The target was the ferric uptake regulation protein: MRSQIDPHQNTQDSEESQEESQLERHCRDAGLKMTGQRQVIARILSQTDGHPDAAELHQMAVKENPKISLTTVYRTVKLLEDHGILERLDLGGDRARYEASHHGVHYHLLNSETDEVLEFDNAKLTQLLHTIVERMGFNLLSHRVELIGTPLSEEDE

The starting minibinder was: MTPLEYFQKFVKDNKFIPDMPLEEFMKVSRELKEDPDFFAEVVVDGAAKRGETVTQAEIEARYRALVAAYDVVDAEVKAAQ

All structures and effects on binding described here were computed predictions, not laboratory measurements.

The first mutant, E24L/V42W, altered two binder helices. Glu24 in helix 2 had touched the target's Leu70, hydrogen-bonded to its Tyr74 and formed a salt bridge with its Arg95, while Val42 in helix 3 had rested on target Arg75. Predicted binding was greatly reduced, and no reliable complex was obtained. Lost polar contacts or the bulk of tryptophan could have been responsible. The starting design remained the incumbent, the best design so far.

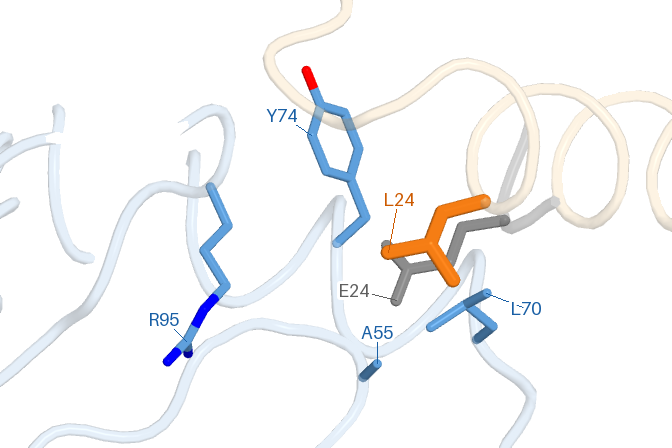
E24L is shown with the old side chain in gray, the new one in orange, and target Ala55, Leu70, Tyr74 and Arg95 in blue. In every panel, a dashed line is a polar contact in that particular model; the text counts only contacts that most of the models share.

E31Y replaced a helix 2 glutamate that lay against target Ser69 and Leu70 and hydrogen-bonded to the backbone of Leu70 and Thr71 and to the Thr71 side chain. This sharply reduced predicted binding. The binder's placement became uncertain, probably because an aromatic ring could not reproduce the carboxylate's hydrogen bonds.

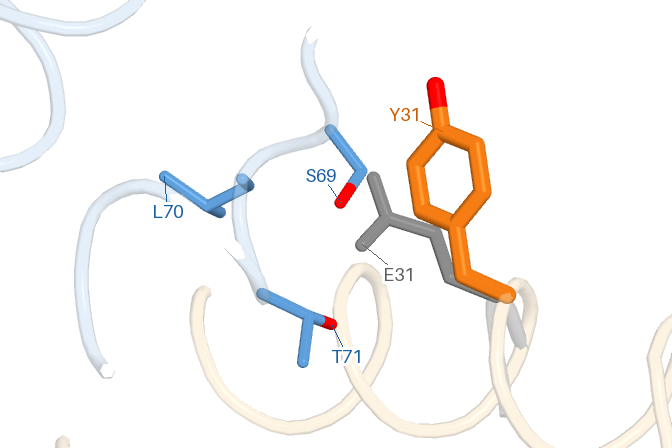
E31Y is overlaid on the incumbent's pose beside target Ser69, Leu70 and Thr71.

F16Y added a hydroxyl to Phe16, which contacted target Thr71 and Arg75 from the binder loop after helix 1. Predicted binding was essentially unchanged, and phenylalanine was retained. Tyr16 only grazed Arg75, suggesting that the original ring contacts were not critical.

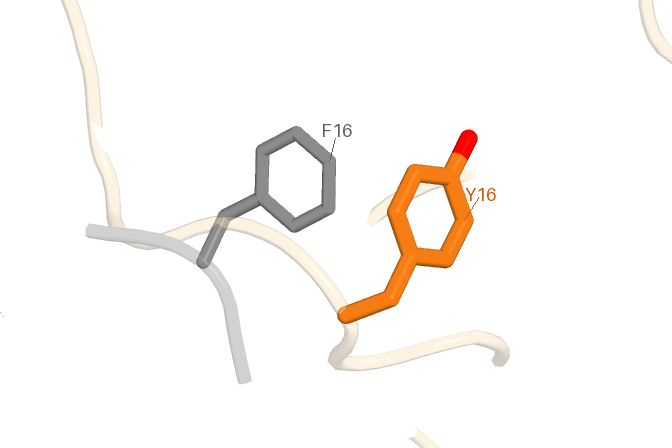
F16Y is shown with the earlier binder superimposed on the new pose.

In the same loop, P21E replaced a proline that leaned on target Arg95. A large reduction in predicted binding followed, with no dependable binding geometry. Although glutamate might have paired with arginine, the loop may have needed proline's rigidity, and nearby target Asp94 may have repelled the new charge.

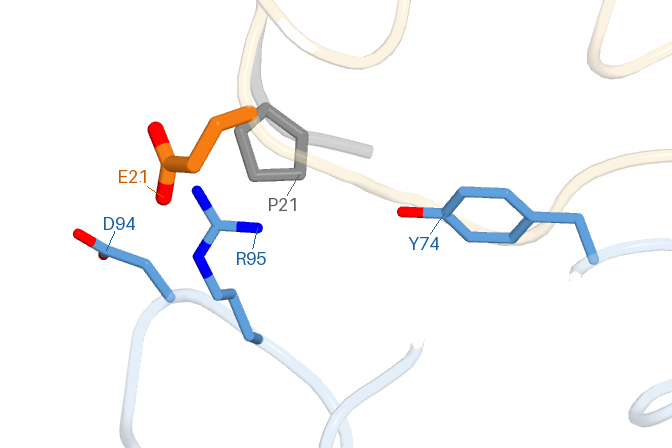
P21E is overlaid on the incumbent's pose near target Tyr74, Asp94 and Arg95.

F16G/P18D removed both the loop's ring against target Thr71 and Arg75 and a proline that brushed target Arg88. Predicted binding was strongly reduced, and the mutant could not be placed with confidence. Either substitution could have loosened the loop, and their effects could not be separated.

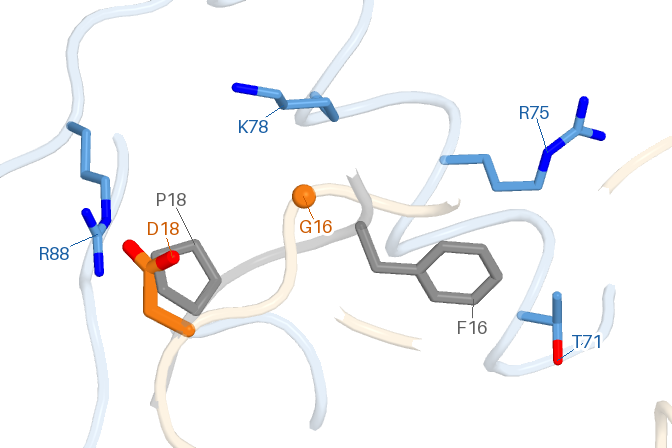
F16G/P18D is overlaid on the incumbent's pose with target Thr71, Arg75, Lys78 and Arg88.

E24D shortened by one methylene the acidic side chain that engaged target Leu70, Tyr74 and Arg95. Predicted binding was greatly improved, and this mutant became the incumbent. Asp24 kept the glutamate's interactions and also packed against Tyr74, while binder Glu23 gained a salt bridge to Arg95. The shorter, less flexible side chain plausibly allowed a closer fit without giving up the charge.

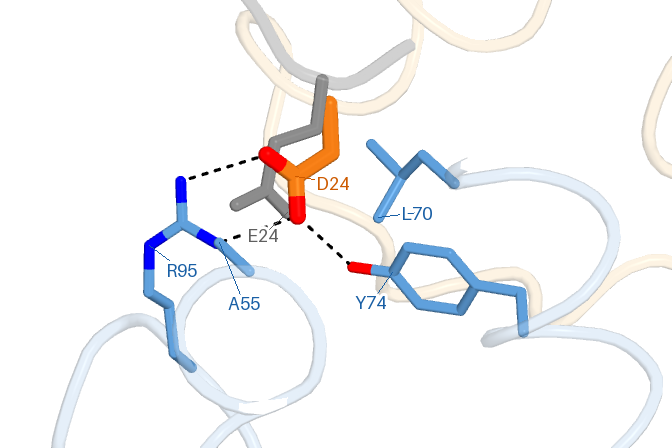
E24D is shown among target Ala55, Leu70, Tyr74 and Arg95.

D19E lengthened a loop aspartate that had only marginal contact with target Arg88. It left predicted binding about the same and was not kept. Glu19 lightly touched target Tyr74 instead, consistent with a peripheral position that tolerated either acid.

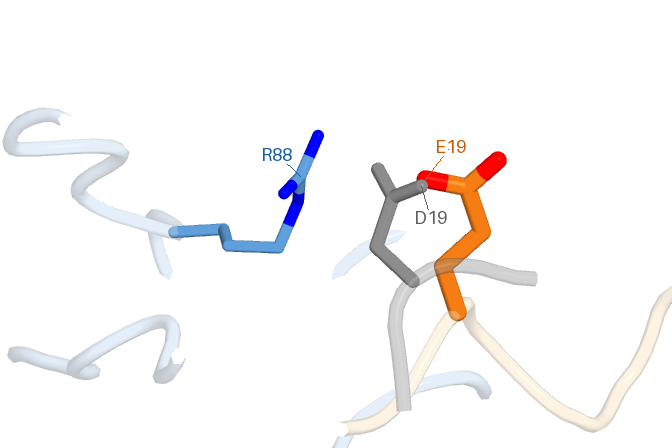
D19E is shown near target Arg88.

E31Q converted to an amide the carboxylate that bonded to target Leu70 and Thr71. Predicted binding was greatly reduced. Gln31 hydrogen-bonded to target Ser69 and Thr71 but lost the backbone bonds and the packing. A carboxylate can accept hydrogen bonds from backbone NH groups through both oxygens, which likely explained why a neutral residue of similar size fell short.

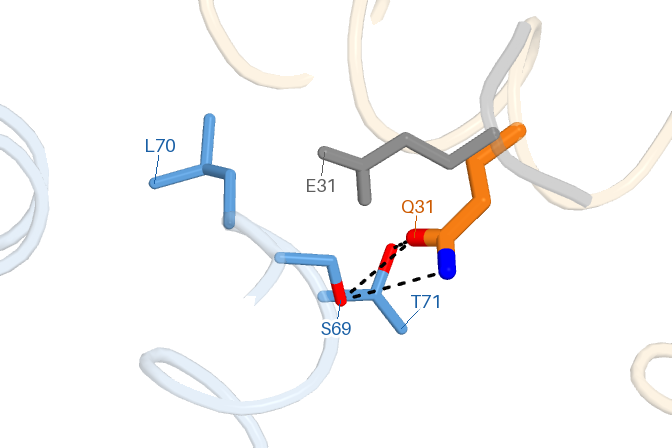
E31Q is shown with target Ser69, Leu70 and Thr71.

D24F put an aromatic ring in place of the aspartate that met target Leu70, Tyr74 and Arg95. The result was much reduced predicted binding, without a well-defined complex. Phenylalanine could supply neither the hydrogen bond nor the salt bridge, and it may also have crowded the site.

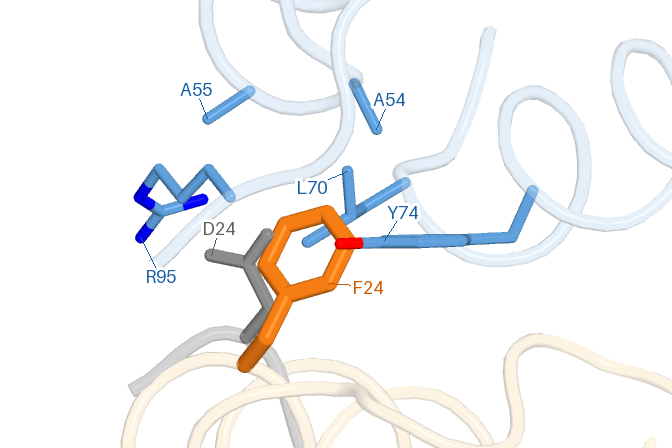
D24F is overlaid on the incumbent's pose among target Ala54, Ala55, Leu70, Tyr74 and Arg95.

V28R exchanged a helix 2 valine, seated against target Leu70 and Thr71, for arginine. Predicted binding was severely reduced, and no convincing arrangement emerged. A long, charged side chain was probably hard to accommodate where a small nonpolar one had fitted, especially facing an already basic surface.

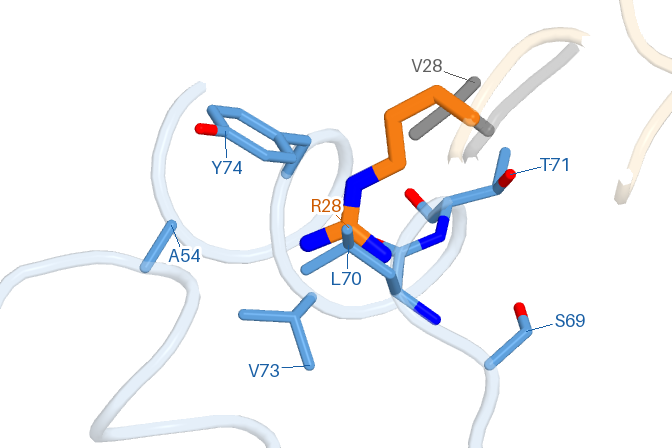
V28R is overlaid on the incumbent's pose near target residues including Leu70, Thr71 and Tyr74.

E31I introduced a branched hydrocarbon where glutamate had contacted target Ser69, Leu70 and Thr71. It reduced predicted binding by a wide margin and left the binder's position unresolved. An isoleucine side chain cannot form hydrogen bonds, so the result agreed with those for tyrosine and glutamine in pointing to a need for the carboxylate.

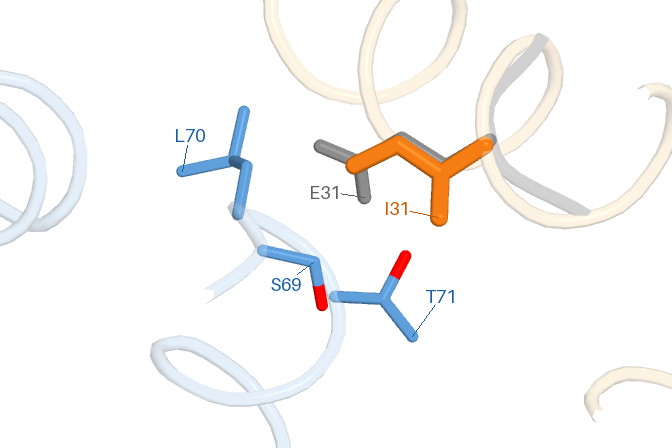
E31I is overlaid on the incumbent's pose beside target Ser69, Leu70 and Thr71.

K15I replaced a helix 1 lysine that had no consistent contact with the target. Predicted binding was improved, and the substitution joined E24D in the incumbent. Ile15 made no persistent contact either, but neighbouring Phe16 gained packing against target Lys78. The effect may have been indirect, arising from a shifted loop or from removing a positive charge near target Arg75.

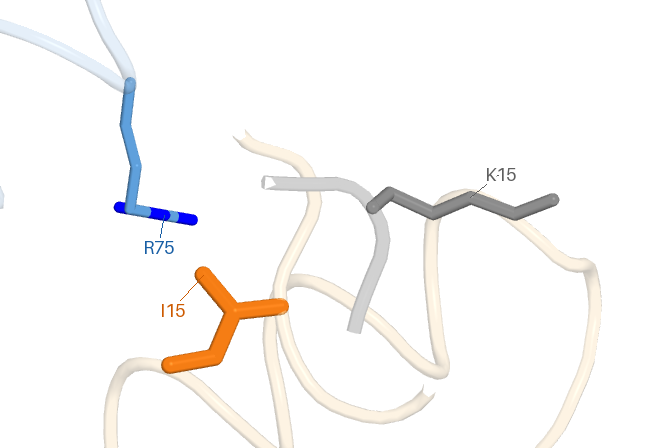
K15I is shown near target Arg75, with the earlier binder superimposed on the new pose.

E31Q/F38Y changed both the glutamate that held the target backbone and a helix 3 phenylalanine resting on target Thr71. Predicted binding was reduced. Gln31 again bonded to target Ser69 and Thr71 without the backbone interactions, while Tyr38 kept the ring's packing and added hydrogen bonds to target Thr72 and Arg75. These may have offset part of the cost of E31Q, although that substitution had been tested alone only before K15I was present.

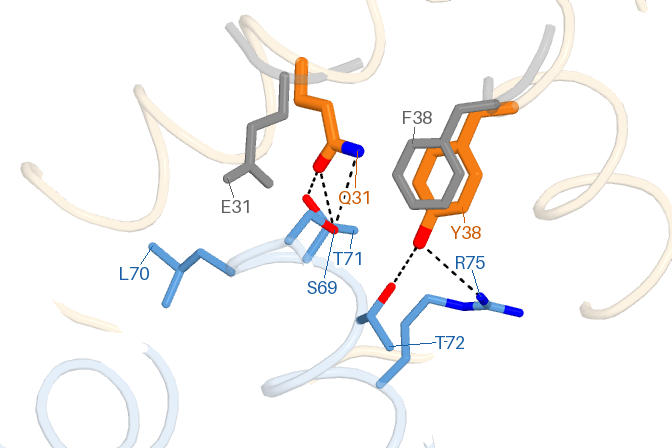
E31Q/F38Y is shown with target Ser69, Leu70, Thr71, Thr72 and Arg75.

P21K placed lysine at the loop position where proline lay against target Arg95. Relative to the incumbent, predicted binding was reduced. Lys21 formed a salt bridge with target Asp94 and still touched Arg95, but brought a like charge close to it; binder Ile15 also gained contact with target Tyr74. Repulsion may have outweighed these gains, and the losses with both lysine and glutamate suggested that proline's shape mattered.

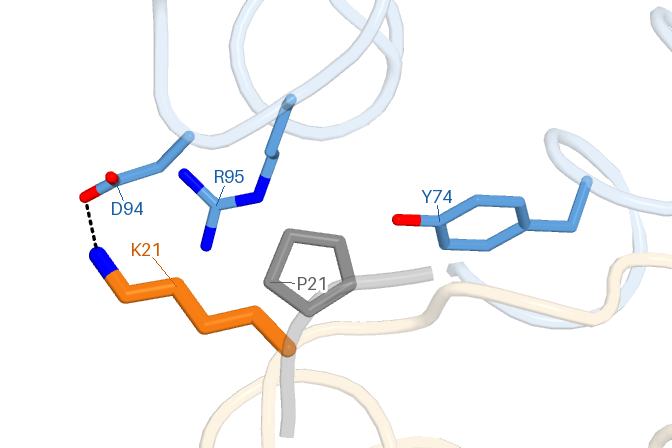
P21K is shown beside target Tyr74, Asp94 and Arg95.

D24I substituted isoleucine for the aspartate that touched target Leu70 and bonded to target Tyr74 and Arg95. Predicted binding was heavily reduced. Ile24 still packed against Leu70 and Tyr74, but its hydrogen bond and salt bridge were gone, and binder Pro21 and Glu23 also lost their hold on Arg95. Packing alone thus appeared insufficient at this position.

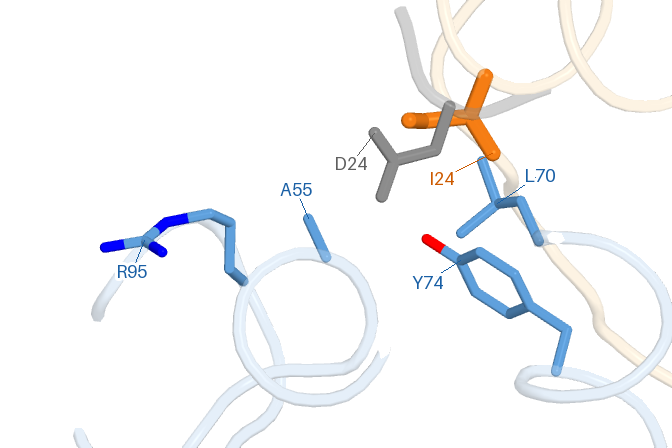
D24I is shown among target Ala55, Leu70, Tyr74 and Arg95.

F7L/F25L replaced phenylalanines in helices 1 and 2, neither of which was in regular contact with the target. The pair improved predicted binding and was carried forward. The leucines likewise stayed off the interface, but binder Ile15 now lay against target Tyr74, and binder Glu41 formed a salt bridge with target Arg75. Repacking within the binder may have adjusted its helices, though neither substitution could be credited individually.

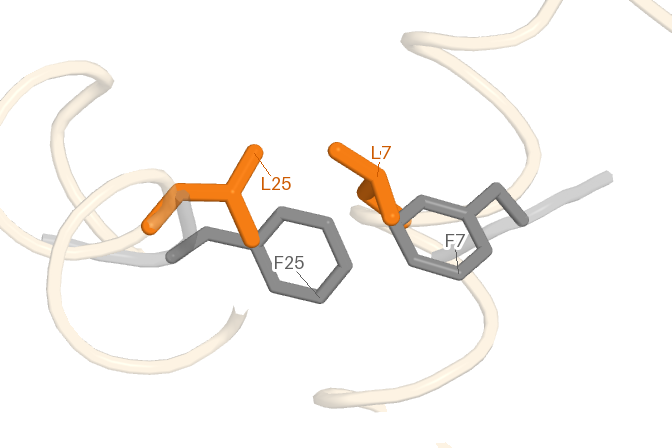
F7L/F25L is shown with no target residue near enough to be drawn.

The best design overall was F7L/K15I/E24D/F25L, which had a confidently modelled interface and greatly improved predicted binding relative to the start: MTPLEYLQKFVKDNIFIPDMPLEDLMKVSRELKEDPDFFAEVVVDGAAKRGETVTQAEIEARYRALVAAYDVVDAEVKAAQ

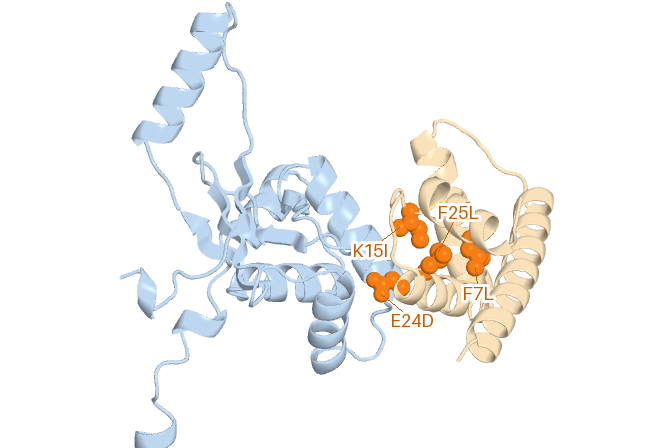
The whole final complex is shown with the target in pale blue, the binder in pale orange, and side chains differing from the start as orange spheres.

Taken together, the predictions favored two acidic anchors on binder helix 2: a short aspartate at position 24 for target Tyr74 and Arg95, and a glutamate at position 31 for the target backbone at Leu70 and Thr71. Between them, a small nonpolar Val28 fitted against target Leu70, Thr71 and Tyr74, and in the preceding loop Pro21 was preferred against Arg95. In the best model, the binder's hydrophobic Ile15, Ile17 and Met20 gathered around target Tyr74, its Phe16 met target Lys78, and its Phe38 and Val42 covered target Thr71 and Arg75, respectively. Further binder acids complemented the basic surface, with Glu41 and Asp45 pairing with Arg75 and Asp19 with Arg88. Away from the interface, leucines at binder positions 7 and 25 were favored as a pair. The predictions disfavored hydrophobic residues at position 24, uncharged replacements at 31, arginine at 28, and a charge of either sign in place of Pro21.